# A minibinder against a Mop domain-containing protein

The target was a Mop domain-containing protein from Actinomycetota, or possibly one domain of it.

Target sequence: MDRRRKNSIQRTSGGHRIIKGADLAKFLTDSNNDPSITTHLSARNRFLGLVTKVKKDNVMAQIEIQAGGQRIVSLISSEAAEAMKLKPGVIAAAVIKSTNVVVELP

Starting binder: SAYLMSEITVQAFINAFSSIKSPKKLEKVKDFFRELLKKNGLKDKADALVNAAFPNGKVDAAGFREMAAQPVISDEDRKSLADILAQ

Predicted starting complex, target first:
Amino acid sequence: MDRRRKNSIQRTSGGHRIIKGADLAKFLTDSNNDPSITTHLSARNRFLGLVTKVKKDNVMAQIEIQAGGQRIVSLISSEAAEAMKLKPGVIAAAVIKSTNVVVELP
Amino acid sequence: SAYLMSEITVQAFINAFSSIKSPKKLEKVKDFFRELLKKNGLKDKADALVNAAFPNGKVDAAGFREMAAQPVISDEDRKSLADILAQ
């Protein structure tokens, strides 16, 4: 049962779900992470990088992402971390709402 | 399963490597890519490609993209690289 990369769903038909592959490289090329294409979402605090550590217990997961000069730490539920399949080596972005950024002078 | 790196993956690596301050950690990253290139049949070019990707102890985006276009990379390879960065 291979439902991963060919899962380009064009219809839902009850018990006859059609598994379609999507060309991930083509999809990403068409989406392009160019800021001019991001449709002006509030993505100013978005840091694309590499997951370097996942520490979790039954309830919570601590995710560490290396992105530029920052090692960014997020604390999410273990259920969310599992659903996102977060593991060291995963490509991910840390996204921070503007209201959660504190400004501090040196 | 091993795949050529997408541009998103390449950019994520550039971002992750841009601030490596430890010469020891940088050399481990360079060794990782030398070995990746060698197992992809590029032993004769590996040093030149890696040196162009990491001139003077810093990642160069253009050189890195040229190097990264050559090999396929597996999930296990990415985990090994993540472990280097986590040290």

All structures and binding effects described here were computed; none was measured.

## A to V at position 12

The first mutation changed A to V at position 12, in the binder's helix 1. The starting design could not be placed reliably on the target, so A12 had no assignable contacts. The mutant was predicted to bind far more tightly and became the incumbent, the design on which further mutations were made. V12 lay against target strand residues L48, G49, L50 and I91. Its two extra methyl groups probably gave the helix an anchor in this nonpolar patch.

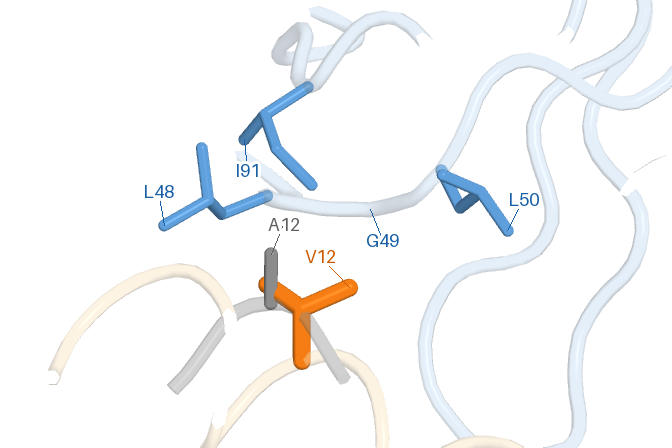
A (gray) to V (orange) at position 12, with target L48, G49, L50 and I91 in blue. Each close-up shows one of several predicted models, with close polar atoms joined by dashes; the text follows the consensus of the predictions, so the two can differ.

## T to E at position 9

Binder T9, in helix 1, only grazed target I91 before its mutation to E. Predicted binding was essentially unchanged, and T9 stayed. E9 made fuller contact with I91, but placing a charge near a nonpolar side chain may have offset any gain.

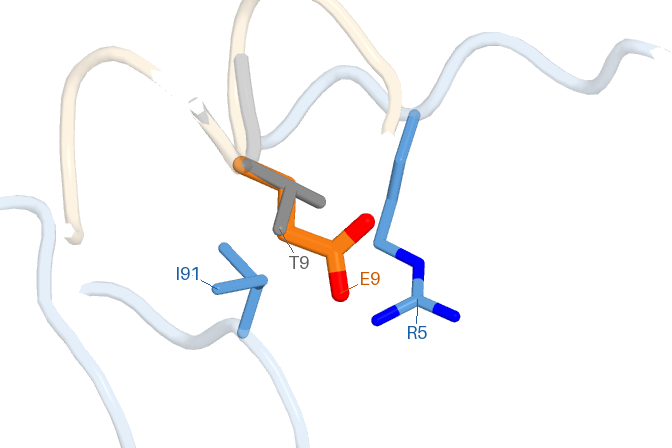
T to E at position 9, with target R5 and I91 and the old binder superposed on the new pose.

## V to L at position 12, S to L at 19, A to Y at 86

This mutant altered three binder contacts: V12 on the nonpolar patch, S19 of helix 1 hydrogen-bonded to the backbone of target G68, and A86 of helix 5 against target T52. It was predicted to bind far more weakly and was set aside. No reliable pose remained. Every replacement was larger, which suggested crowding, but no single mutation could be blamed.

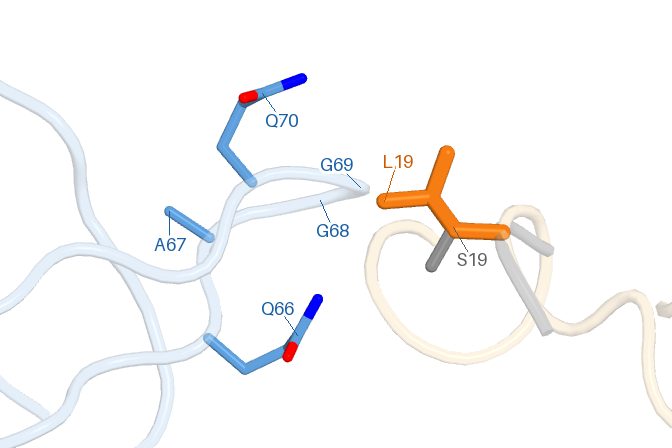
S to L at position 19, superposed on the earlier pose, with target Q66, A67, G68, G69 and Q70.

## A to K at position 16, S to T at 19, A to L at 86

Binder A16, in helix 1, lightly touched target Q66 and G68. It became K, while S19, bonded to target G68, became T, and A86, beside target T52, became L. Predicted binding fell steeply, and the incumbent stood. The mutant had no dependable placement, so contacts could not identify the cause; added bulk or the new charge may have contributed.

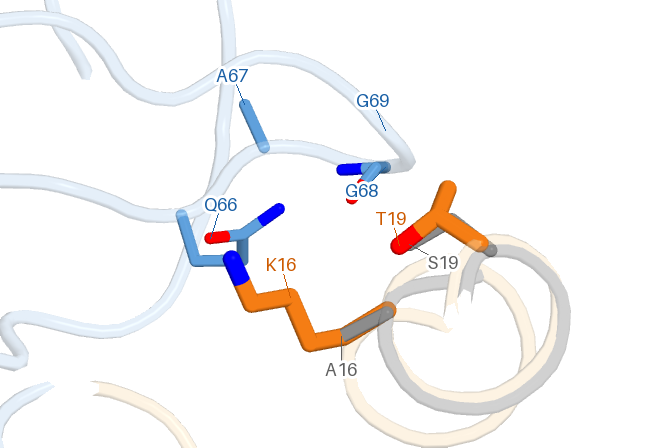
S to T at position 19 and A to K at 16, overlaid on the earlier pose, with target Q66, A67, G68 and G69.

## N to Y at position 15

In helix 1, binder N15 skimmed the target loop at G68 and G69. With Y in its place, the design was predicted to bind far more weakly and was dropped. Y15 pressed against target A67 and G68, the binder shifted, and its S19 hydrogen bond moved from the backbone of target G68 to that of G69. The ring apparently found room only by displacing the binder.

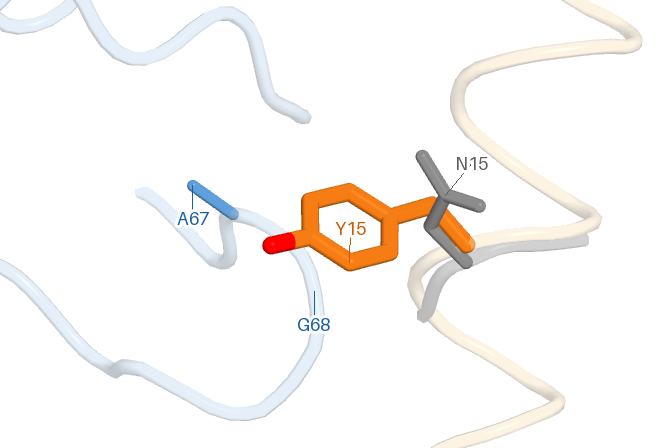
N to Y at position 15, with target A67 and G68.

## V to S at position 12

Binder V12, seated on target L48, G49, L50 and I91, was changed to S. The result was a large loss of predicted affinity, and V12 was retained. No trustworthy pose was found. Serine is small and polar, and presumably could not cover the patch as valine had.

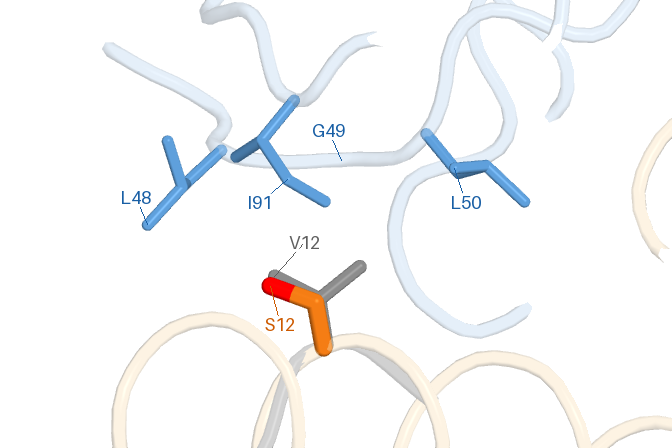
V to S at position 12, overlaid on the earlier pose, with target L48, G49, L50 and I91.

## I to K at position 8, S to A at 19, K to A at 79

Before these mutations, binder I8 in helix 1 rested on target L48, S19 bonded to target G68, and K79 in helix 5 brushed target P88 and G89. The triple mutant was predicted to bind more tightly and became the incumbent. K8 still lay against L48, probably through its hydrocarbon stem. A19 lacked the hydrogen bond and grazed target G68 and G69, while A79 kept the same light contacts. The hydrogen bond was evidently dispensable here, but the contacts did not explain the gain, and no one mutation could be credited.

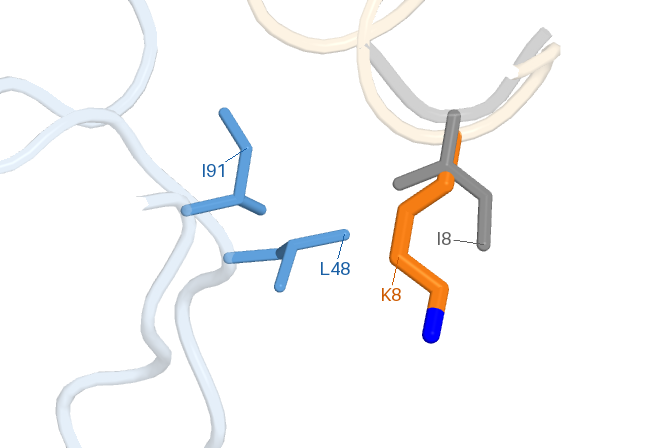
I to K at position 8, with target L48 and I91.

## L to G at position 85

Binder L85, in helix 5, made a backbone hydrogen bond to target R71. Its glycine mutant was predicted to bind far more weakly and was discarded. It could not be placed with confidence. Since glycine keeps the backbone groups needed for that bond, the likelier cause was a loosened helix or lost packing within the binder.

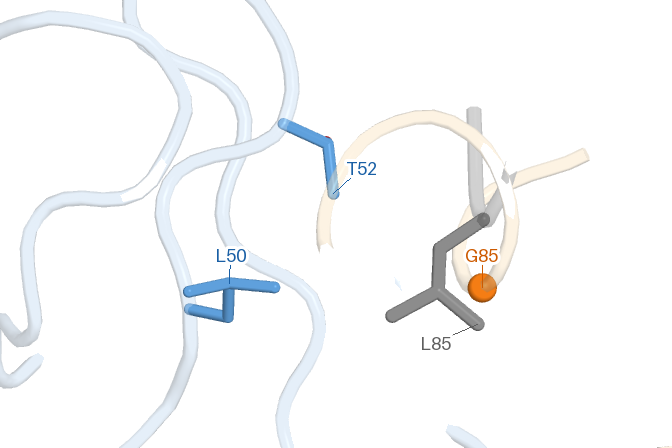
L to G at position 85, superposed on the earlier pose, with target L50 and T52.

## A to L at position 82

Binder A82, also in helix 5, sat against target loop residue P88. Mutation to L weakened predicted binding sharply, so A82 remained. No credible pose emerged. The helix may have approached the target so closely here that a methyl group fitted where leucine could not.

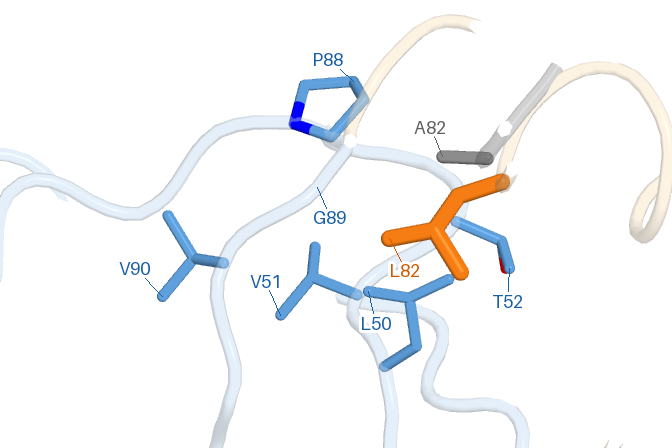
A to L at position 82, overlaid on the earlier pose, with target L50, V51, T52, P88, G89 and V90.

## N to D at position 15

Binder N15, in marginal contact with target G68 and G69, was replaced by the similarly sized D. This mutant was predicted to bind more weakly and was not kept. D15 touched the same glycines lightly, and binder A82 gained contact with target L50. A carboxylate may have been unfavorable near the loop's backbone carbonyls, to which it could not donate a hydrogen bond.

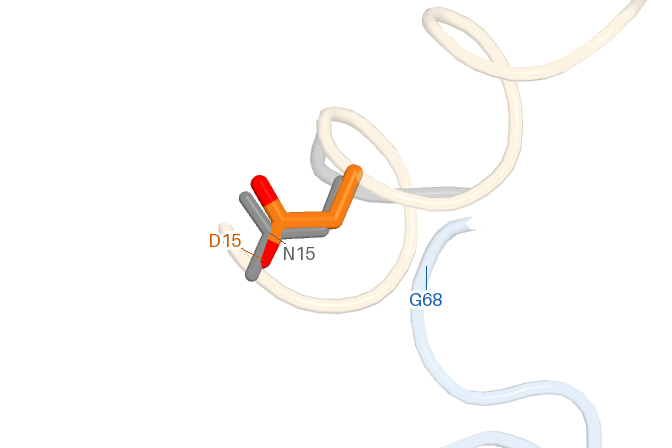
N to D at position 15, with target G68.

## T to M at position 9

Binder T9, which in this incumbent rested against target I91, was mutated to M. The two designs were predicted to bind about equally, and T9 was kept. M9 met the same partner, so its longer nonpolar side chain seemed to find little more to cover.

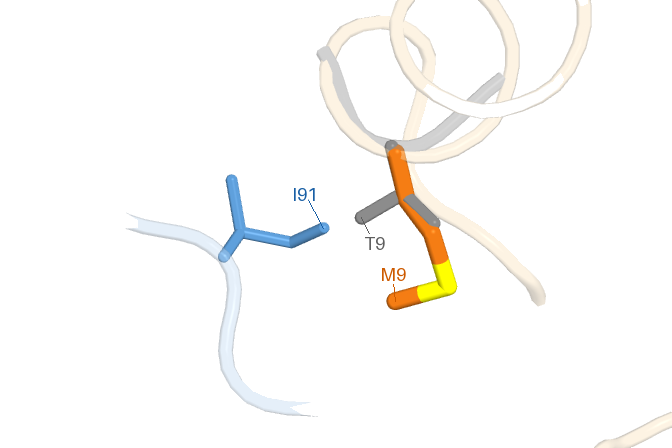
T to M at position 9, with target I91.

## A to I at position 16

Binder A16 made only glancing contact with target Q66 and G68. Changing it to I gave a mutant predicted to bind more tightly, which took over as incumbent. I16 settled against Q66; elsewhere, binder A86 gained contact with target K53, and binder V12 lost contact with target L50. The larger nonpolar side chain probably filled space that alanine had left open.

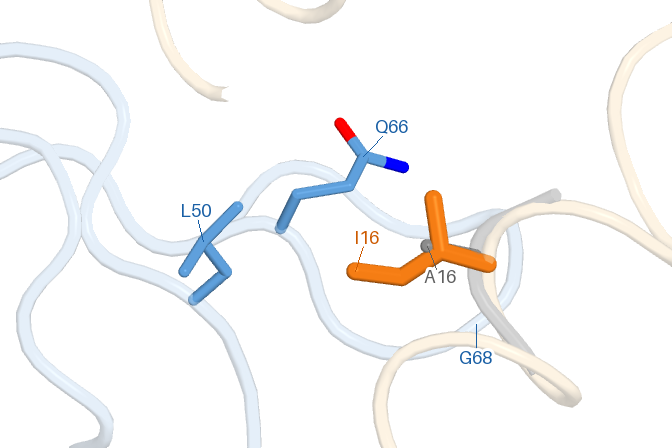
A to I at position 16, with target L50, Q66 and G68.

## A to G at position 79

Binder A79, just within reach of target P88 and G89, was trimmed to G. Predicted affinity hardly moved, and A79 stayed. G79 retained both faint contacts, while binder A82 reached target L50. The methyl group at this peripheral position appeared to contribute little.

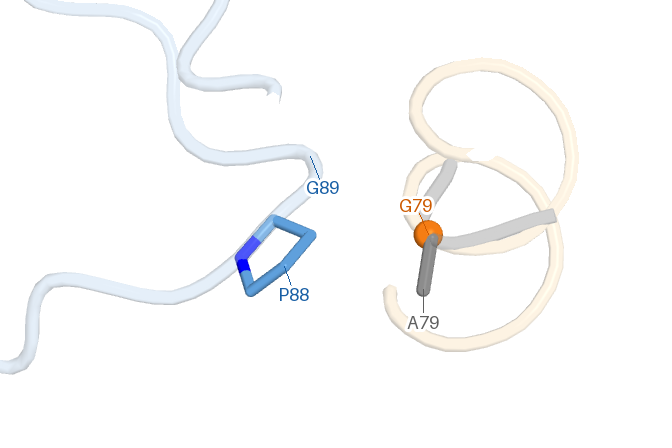
A to G at position 79, with target P88 and G89.

## V to I at position 12

Binder V12 now contacted target L48, G49 and I91. With I substituted, the design was predicted to bind about as tightly, leaving the incumbent in place. I12 kept those partners; binder A82 gained target L50, and binder A86 lost target K53. Isoleucine shares valine's nonpolar, β-branched shape, which probably let it serve the same role.

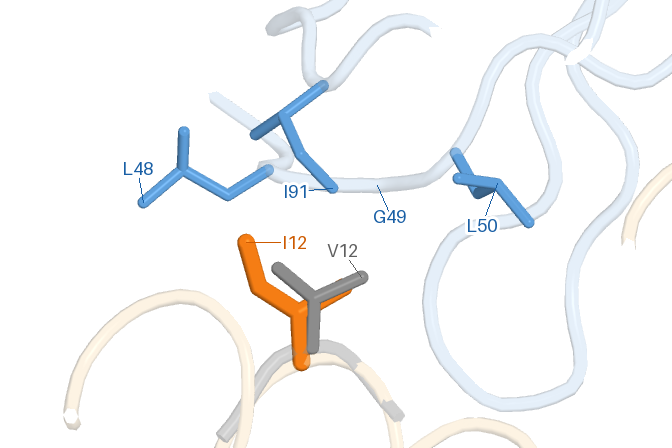
V to I at position 12, with target L48, G49, L50 and I91.

## T to M at position 9, with I16 present

Binder T9, still against target I91, was again mutated to M, this time in a design carrying I16. Predicted binding stayed level, and the mutation was not carried forward. M9 contacted I91, while binder A86 lost touch with target K53. With T, E and M all tolerated, position 9 seemed to have little chemical preference.

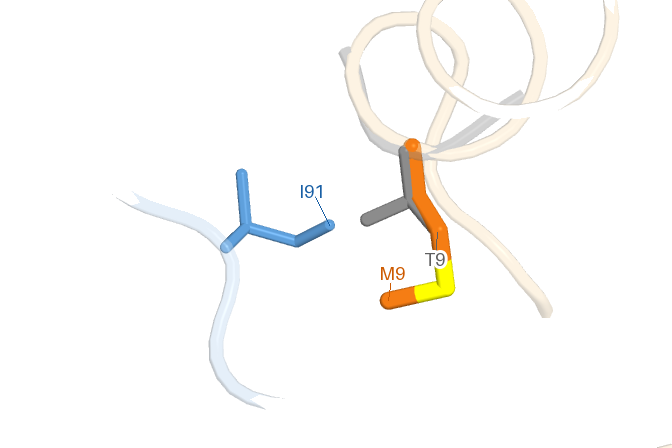
T to M at position 9, beside target I91.

## R to A at position 78

In helix 5, binder R78 lay against target G89. Shortening it to A made no appreciable difference to predicted binding, and R78 was retained. A78 still contacted G89. Binder D75 formed a salt bridge with target K87, and binder A86 lost target K53. Either arginine's charged tip added little, or the new salt bridge made up for its removal.

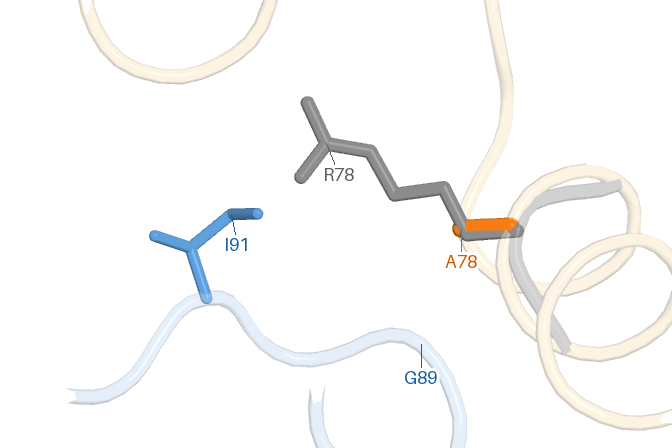
R to A at position 78, with target G89 and I91.

## F to W at position 13

Binder F13, in helix 1, leaned on target L50. The W mutant was predicted to bind more weakly, so F13 stayed. W13 only grazed target L50 and I91, although binder I16 gained contact with L50. The broader indole probably could not sit as snugly as the phenyl ring.

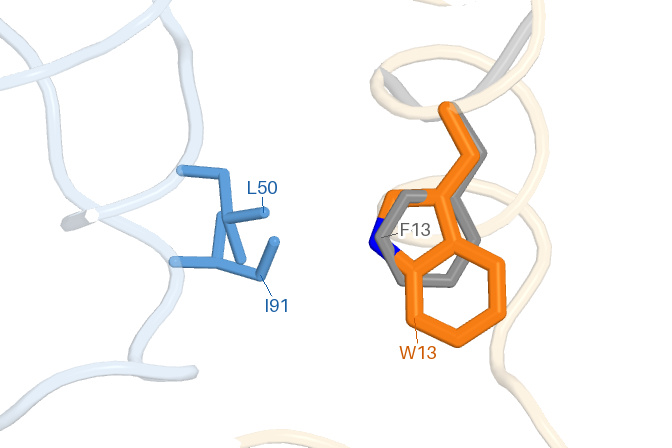
F to W at position 13, with target L50 and I91.

## K to E at position 8, I to V at 16, A to L at 79

In the incumbent, K8 rested on target L48, I16 lay on target Q66, and A79 brushed target P88 and G89. Mutating the three to E, V and L, respectively, lowered predicted affinity, and none of the mutations was kept. E8 and V16 retained their partners and L79 met P88 more fully, but binder A86 lost target K53. The charge reversal, the smaller residue at 16 or the bulk at 79 could each have mattered; the contacts did not distinguish among them.

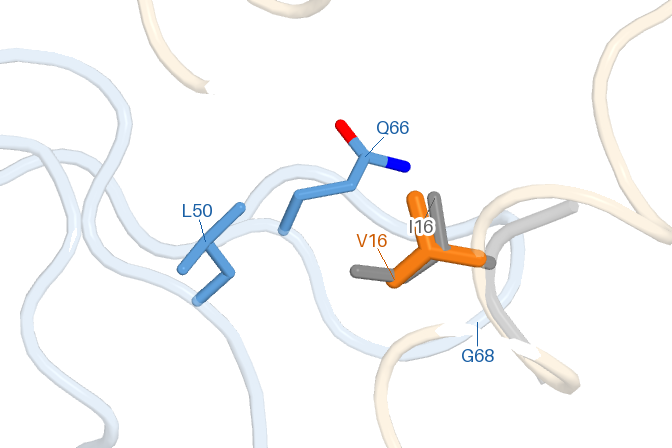
I to V at position 16, with target L50, Q66 and G68.

## The design with K8, V12, I16, A19 and A79

The best design overall carried A to V at position 12, the jointly introduced I to K at 8, S to A at 19 and K to A at 79, and A to I at 16. It was predicted to bind far more tightly than the starting design, through a confidently modelled interface.

Final binder: SAYLMSEKTVQVFINIFSAIKSPKKLEKVKDFFRELLKKNGLKDKADALVNAAFPNGKVDAAGFREMAAQPVISDEDRASLADILAQ

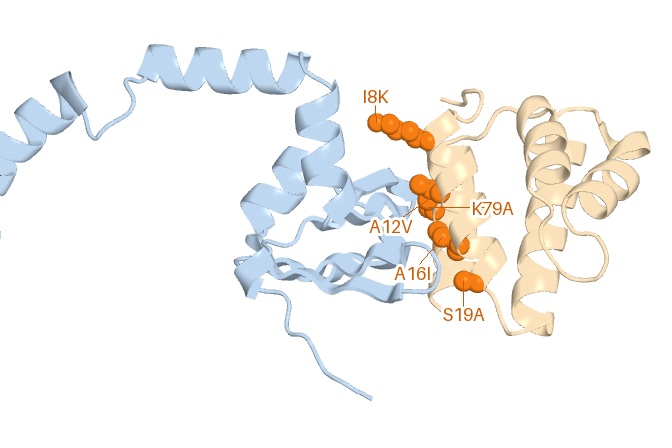
The final complex, with the target pale blue, the binder pale orange and side chains that differ from the start as orange spheres.

## What the predictions favored

The predictions favored a largely nonpolar face of binder helix 1 laid against the target's strands. Position 12 anchored it on target L48, G49 and I91, and was best served by a β-branched hydrophobic residue, V or I. At position 13, F suited target L50 better than W did, and at 16, I reached target Q66 better than A. Binder K8 and T9 flanked the anchor on target L48 and I91, with position 9 accepting varied chemistry.

Helix 5 supplied the second contact surface, with R78 on target G89, A82 on target P88, and A86 on target T52 and K53. A small side chain was favored at 82 and possibly at 86, although larger residues there appeared only alongside other mutations. Positions 78 and 79 tolerated shortening.

By these predictions, the choices to avoid in the binder were a small or polar residue at 12, an aromatic ring or negative charge at 15, extra bulk at 13 or 82, and glycine at 85.